A nanobody against an HTH-type transcriptional regulator

The surface this nanobody covered ran across strands, loops and neighbouring helices of an HTH-type transcriptional regulator from the FCB group of bacteria. It offered a mixture of hydrophobic side chains, charged groups and exposed backbone. Every structure and outcome you will meet came from computation, and none from experiment.

The target sequence was: MELQAAKQKFIQSWGALGSSWGINRTMAQIHALLLVAPDPLSADEIMEELQISRGNANMNIRALIDWGLLFKTLKTGDRKEYFIAEKDMWEVMKCIITQRKKRELEPMLKVLDEISAVDGNAPEDQEFEKVIQDIKLFSSKADASLDTLLKADSNWFIGTFLKMIR

The starting nanobody was: QVQLVETGGGLVQAGGSLRLSCAASGNISKFFEMGWYRQAPGKQRELVAAIIQPNYLDYADSVQGRFTISRDNAKNAVYLQMNSLTPEDTAVYFCNARRRAEGEPGKVEEYWGQGTQVTVSS

Backbone model:
Amino acid sequence: MELQAAKQKFIQSWGALGSSWGINRTMAQIHALLLVAPDPLSADEIMEELQISRGNANMNIRALIDWGLLFKTLKTGDRKEYFIAEKDMWEVMKCIITQRKKRELEPMLKVLDEISAVDGNAPEDQEFEKVIQDIKLFSSKADASLDTLLKADSNWFIGTFLKMIR
Amino acid sequence: QVQLVETGGGLVQAGGSLRLSCAASGNISKFFEMGWYRQAPGKQRELVAAIIQPNYLDYADSVQGRFTISRDNAKNAVYLQMNSLTPEDTAVYFCNARRRAEGEPGKVEEYWGQGTQVTVSS
């Protein structure tokens, strides 16, 4: 397959994957573009390649930096900002998990804690309390497991796994 | 914590050459950007040359063609070869390195050396 055709297919497919994960489609496409780029790209170059507005590009670039998926580079004598993608897939996965954990799991845990005990002893009161406490327990264990994963070195994790299956 | 130590500065006549070395106390392959800055008296610090991963090289216009940045991952060192020096190159030269923070996805750590003086006499 010719490189430009493969690149465009990757950008579109990565955009679709991100969208199904609740990530802005343009955000995922910018990430894909910079993942395969050999050189840093400016916002102007990103706009040109993806045919998006400056506002759209700037908003999504900022979001990608906040997630840790892009970094600003230092550029001599040029007032333009340039960007590169994090290319270590282990780190990319950890950045995505961190954001999903902070934005979705942690707020849910706070709500579950606030509603975990109710007044009354009717069957519906007891069922509600039990279900909420079960969800809270499961979600708290998931949160702790993600914390452990985020601390893991990819080499240590892979090495430990290989020893276990041997 | 990574420490950066610059060496190779000194006094040189115009037209001469110097080679600056920046030794790192840690593995430099983890840095997505390493470079050299300089600061002349009364001026702001400016980026002179940088290596940006994977292998993008960036040079200030004033040094393009005269300076060459390189790195040696085995020695954990970054070099700046400075040729055809002029008095305008007189400054303190600083090594800089940037990497992602260990265990904190999305956070960037930045390290600076203490600098080495380069003086070019006319």

Residues were numbered sequentially along each chain, with no antibody scheme. Each candidate was made from the running best and compared with it.

Candidate 1. When the binder underwent R98L, in CDR3, its complex with the target was predicted to form less readily. The arginine had hydrogen-bonded to the backbone of target K72, on a strand. Leucine has no polar group to offer there, which may explain the loss, although the variant could not be placed reliably on the target. The starting design remained the running best.

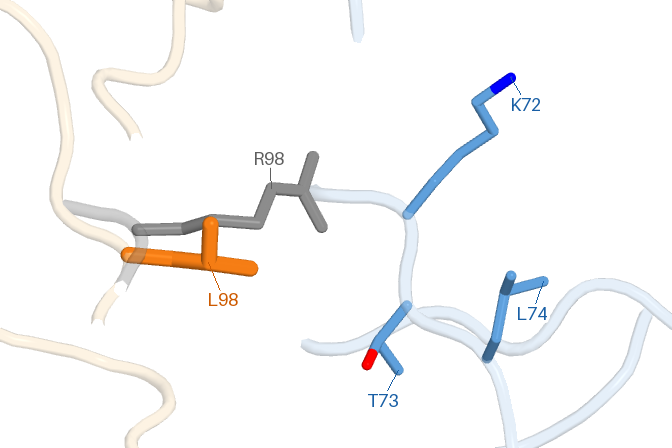
R98L beside target K72, T73 and L74, with the old side chain in gray, the new one in orange and target residues in blue. The close-ups each come from a single predicted structure, whose polar contacts are dashed; the text goes by what most predictions agree on, which may be fewer bonds.

Candidate 2. Once F32Y was introduced in CDR1, the modelled interaction strengthened. Phenylalanine had rested against target F71 and I84, a hydrophobic patch on the strands, and tyrosine rested against the same pair. Either ring suits such a surface, and the added hydroxyl found no hydrogen-bond partner on the target, so the contacts did not explain the gain. F32Y was carried forward.

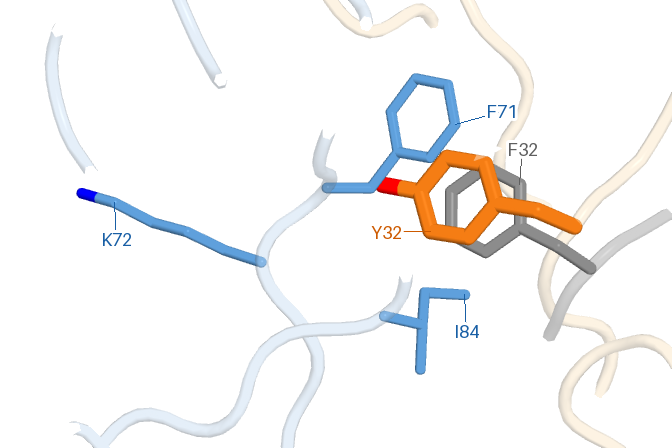
F32Y with target F71, K72 and I84.

Candidate 3. Against the running best, the Y56G variant lost heavily on predicted affinity. This CDR2 tyrosine had lain against target loop residues D39, P40 and K75, and had also hydrogen-bonded to K75. Glycine removed both the broad ring and the hydroxyl, and no convincing binding arrangement emerged. We can infer that the tyrosine helped anchor the binder. It stayed.

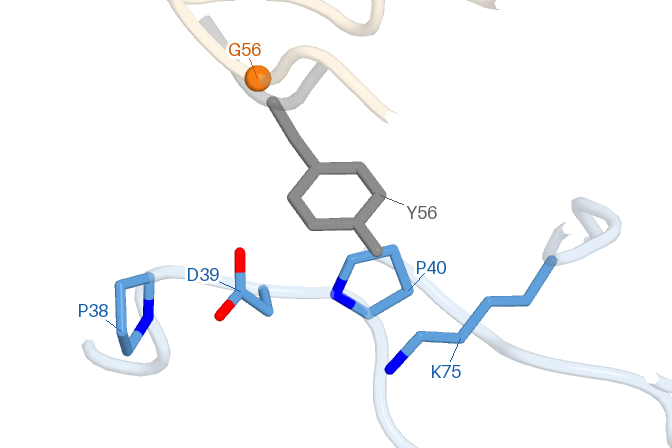
Y56G with target P38, D39, P40 and K75.

Candidate 4. Carrying R98P, the binder was expected to attach much less firmly. In the running best, the arginine only grazed target K72 and L74, so lost contacts hardly accounted for so large a drop. Proline restricts the backbone and may have distorted the base of CDR3, but the variant's placement was too uncertain to tell. With leucine also unfavorable, arginine may have had a role in supporting the loop, and it was retained.

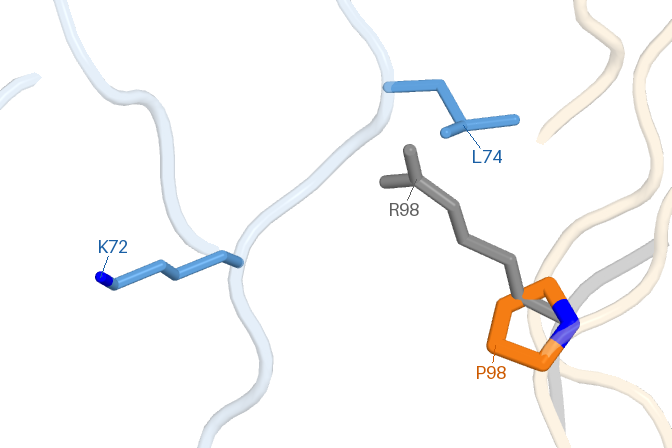
R98P with target K72 and L74.

Candidate 5. When the binder underwent E33Q, in CDR1, the complex was predicted to form more readily. Glutamate had hydrogen-bonded to target T73, whereas glutamine bonded to the backbone of target L74. An amide has nearly the same shape as a carboxylate but is neutral and can donate hydrogen bonds, which plausibly suited that backbone. Elsewhere, binder L47 gained contact with target K75, binder R98 with target L74, and binder R100 with target E86. E33Q joined the running best.

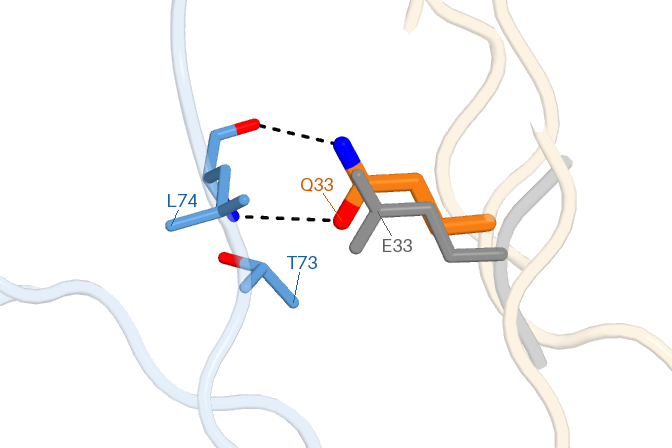
E33Q with target T73 and L74.

Candidate 6. Once Q53T and N55D were introduced together in CDR2, the computed interaction persisted essentially unaltered. Binder position 53 just brushed target I84 as either glutamine or threonine, and position 55 made no lasting contact as either asparagine or aspartate. Both seemed to lie at the rim of the interface. Neither substitution was kept.

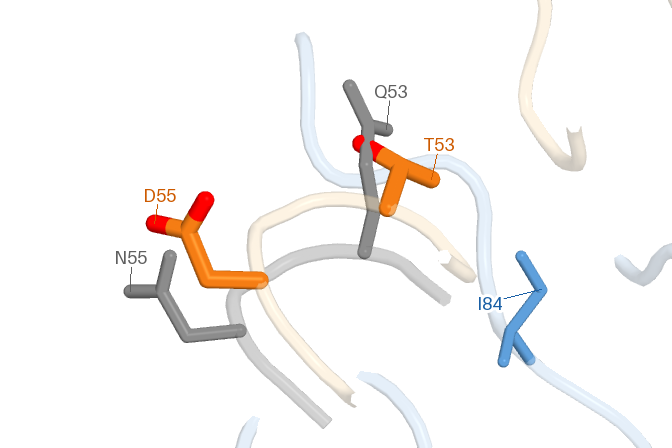
Q53T and N55D with target I84.

Candidate 7. Against the running best, the variant with Q53G and N55R won on predicted affinity. Glycine still only skimmed target I84, and arginine, like the asparagine before it, had no steady partner, so the contacts left the gain unexplained. Glycine might have eased the CDR2 turn, or the positive charge might have helped at a distance. Since they came together, neither could take the credit alone, and both were carried forward.

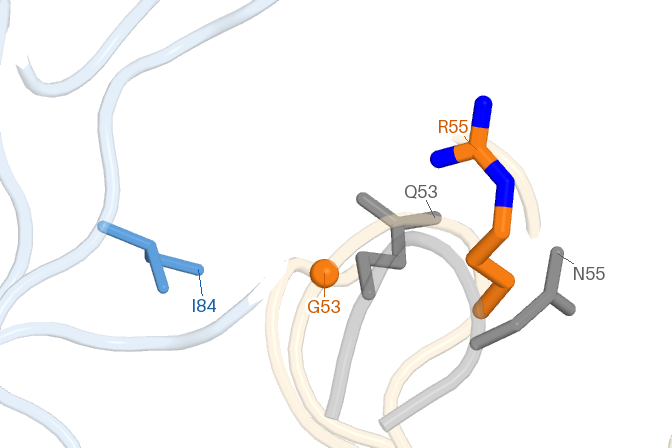
Q53G and N55R with target I84.

Candidate 8. Carrying Y56R, the binder was expected to attach far less firmly. The tyrosine's contacts with target D39, P40 and K75 gave way to a model with no dependable position on the target. You might have imagined arginine pairing with D39, but it would also bring a positive charge near K75 and lacks an aromatic ring to cover P40. As with glycine, losing the tyrosine itself was the simplest explanation. Y56 was retained.

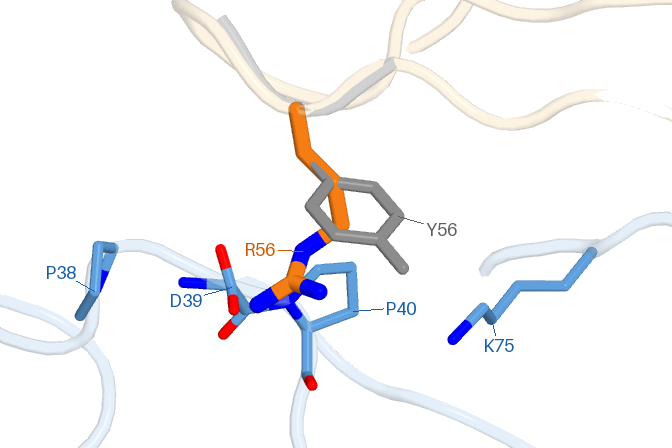
Y56R, laid onto the earlier design's pose, with target P38, D39, P40 and K75.

Candidate 9. When the binder underwent E104Q, in CDR3, the complex was predicted to form about as readily. Neither side chain touched the target consistently. The same chemical swap had helped at binder position 33, but here there was apparently no partner to sense it. The running best was unchanged.

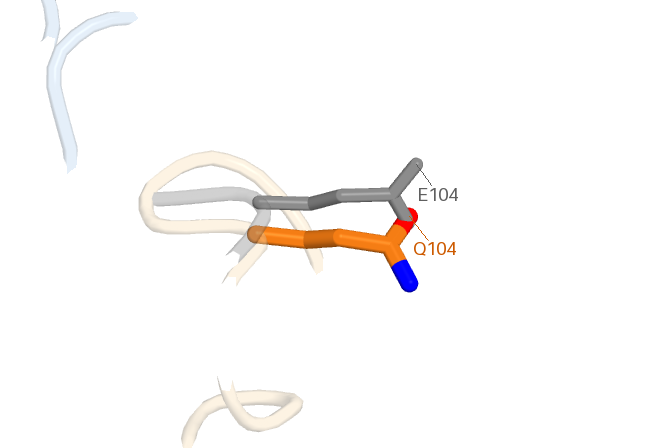
E104Q, with no target residue close enough to be drawn.

Candidate 10. Once Y59L was introduced in CDR2, the modelled interaction stayed much the same. This position hydrogen-bonded to target T76 through its own backbone, which leucine supplied just as tyrosine had. A salt bridge between binder R100 and target E91 disappeared, with no evident net cost. The substitution was not adopted.

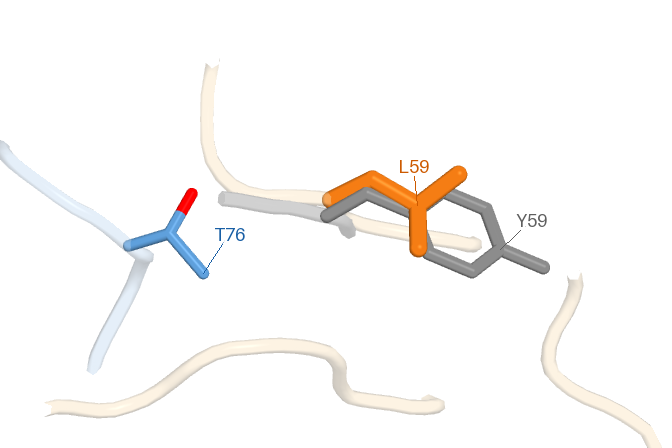
Y59L with target T76.

Candidate 11. Against the running best, the Y32F variant roughly tied on predicted affinity. Phenylalanine kept the tyrosine's contacts with target F71 and I84 and also reached T73. Notice that this reversed an earlier winning substitution without undoing the gain. The hydroxyl's advantage was therefore uncertain, or depended on the surrounding residues, and the ring was the common feature. Y32 stayed.

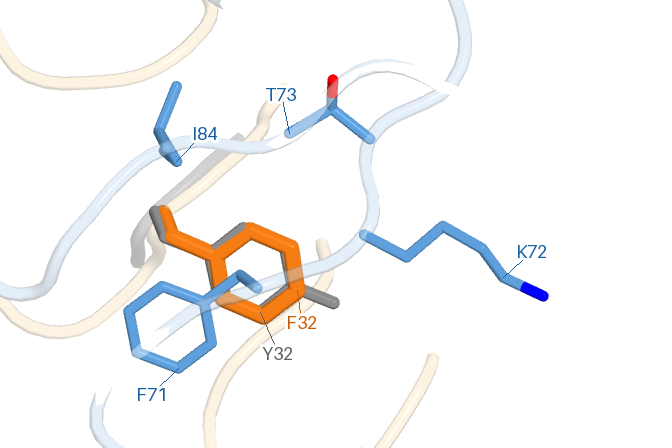
Y32F with target F71, K72, T73 and I84.

Candidate 12. Carrying Q33F and Y56N, the binder was expected to attach less firmly. Phenylalanine at 33 lost the hydrogen bond to the backbone of target L74 and made only glancing contact with T73 and L74. Asparagine at 56 hydrogen-bonded to target D39, but gave up the ring's packing and the bond to K75. Binder L47 also lost touch with target K75. Either substitution could have caused the decline, and both were discarded.

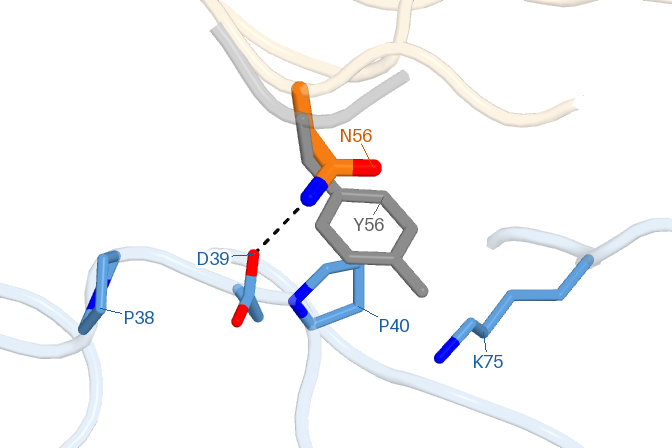
Y56N with target P38, D39, P40 and K75.

Candidate 13. When the binder underwent Y32R, the complex was predicted to form far less readily. Arginine left the hydrophobic patch at target F71 and I84 and formed salt bridges with target E86 and D88. Binder Q33 also gained contact with target T73, and binder P105 with target W67. These additions evidently did not compensate, perhaps because exposed salt bridges compete with water while an aromatic ring buries nonpolar surface. Tyrosine was kept.

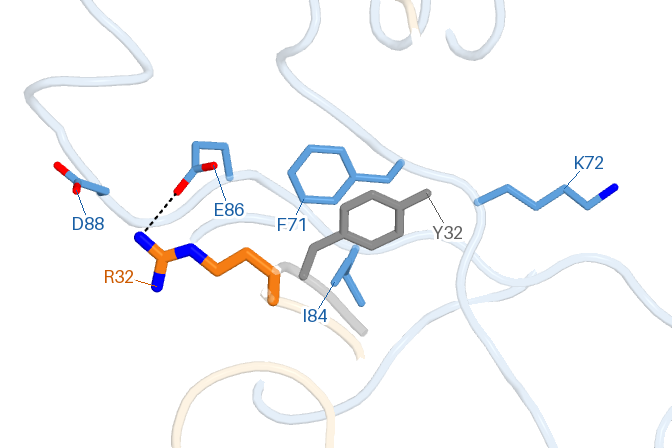
Y32R with target F71, K72, I84, E86 and D88.

Candidate 14. Once Y59Q was introduced, the computed interaction again held roughly level. The backbone hydrogen bond to target T76 survived, while contact with target K75 passed from binder L47 to binder I52. Aromatic, aliphatic and polar side chains had now performed alike here, suggesting that the backbone did the work. The running best stood.

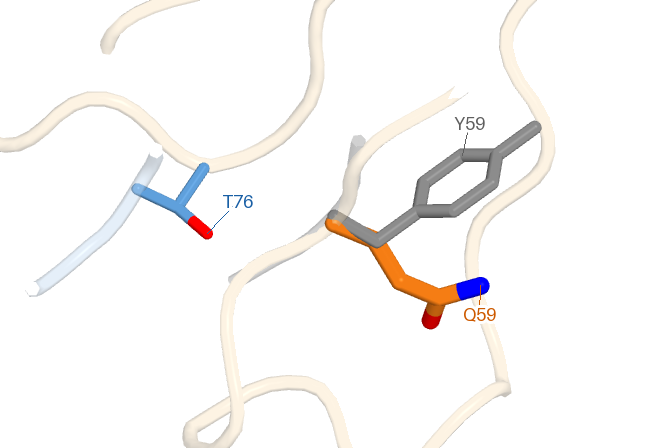
Y59Q with target T76.

Candidate 15. Against the running best, the variant with Y56W and P105F lost by a wide margin on predicted affinity. Tryptophan still lay against target D39, P40 and K75, but lacked the hydrogen bond to K75. In CDR3, phenylalanine met the same helix residues as proline had, target C95 and T98. The missing bond, the added bulk or the loss of proline's rigidity could each have contributed, and the two substitutions could not be separated. Neither was kept.

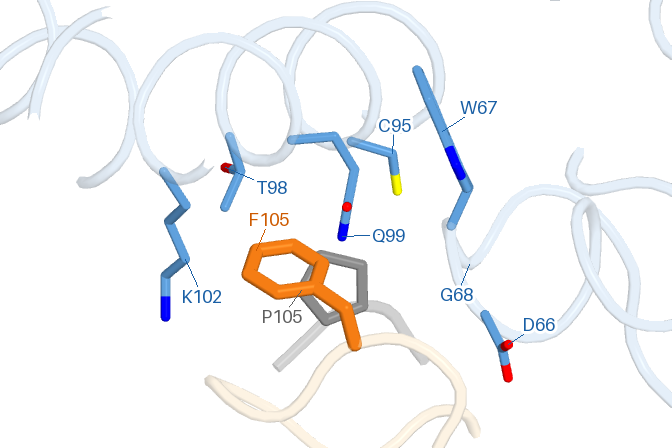
P105F with target D66, W67, G68, C95, T98, Q99 and K102.

The best design overall was candidate 7, carrying F32Y, E33Q, Q53G and N55R. It was predicted to bind far better than the starting nanobody, with moderate confidence in the modelled interface.

Its sequence was: QVQLVETGGGLVQAGGSLRLSCAASGNISKFYQMGWYRQAPGKQRELVAAIIGPRYLDYADSVQGRFTISRDNAKNAVYLQMNSLTPEDTAVYFCNARRRAEGEPGKVEEYWGQGTQVTVSS

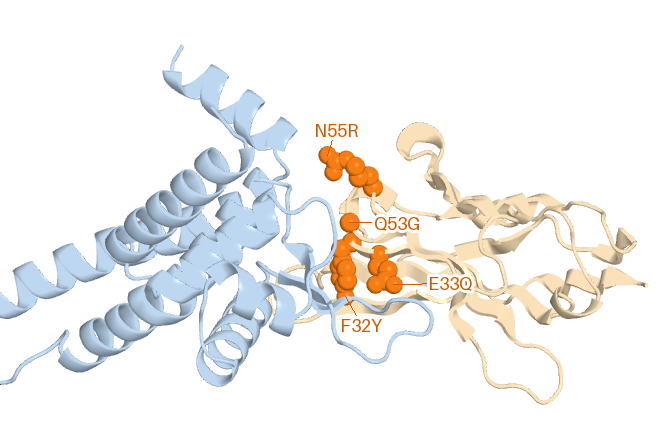
The final complex, with the target in pale blue, the binder in pale orange and side chains that differ from the start as orange spheres.

So what did this target want? The predictions favored an aromatic ring at binder position 32, over target F71 and I84, and tyrosine at 56, against target D39 and P40 and hydrogen-bonded to K75. They preferred glutamine to glutamate at 33, facing the backbone of target L74. They also favored arginine at 98 and the pairing of G53 with R55, for reasons the contacts left unclear.

Other modelled contacts went untested by substitution. Binder I52 nestled against target P40, T73 and I84, while binder D58 and the backbone of A60 hydrogen-bonded to target T76. Binder R100 formed salt bridges with target E86 and E91, and binder G106 bonded backbone to backbone with target D66.

Binder positions 59 and 104 tolerated the substitutions tried. The predictions argued against trading the ring at 32 for a charge, putting leucine or proline at 98, or replacing Y56, even with another aromatic, although tryptophan was tried only alongside P105F.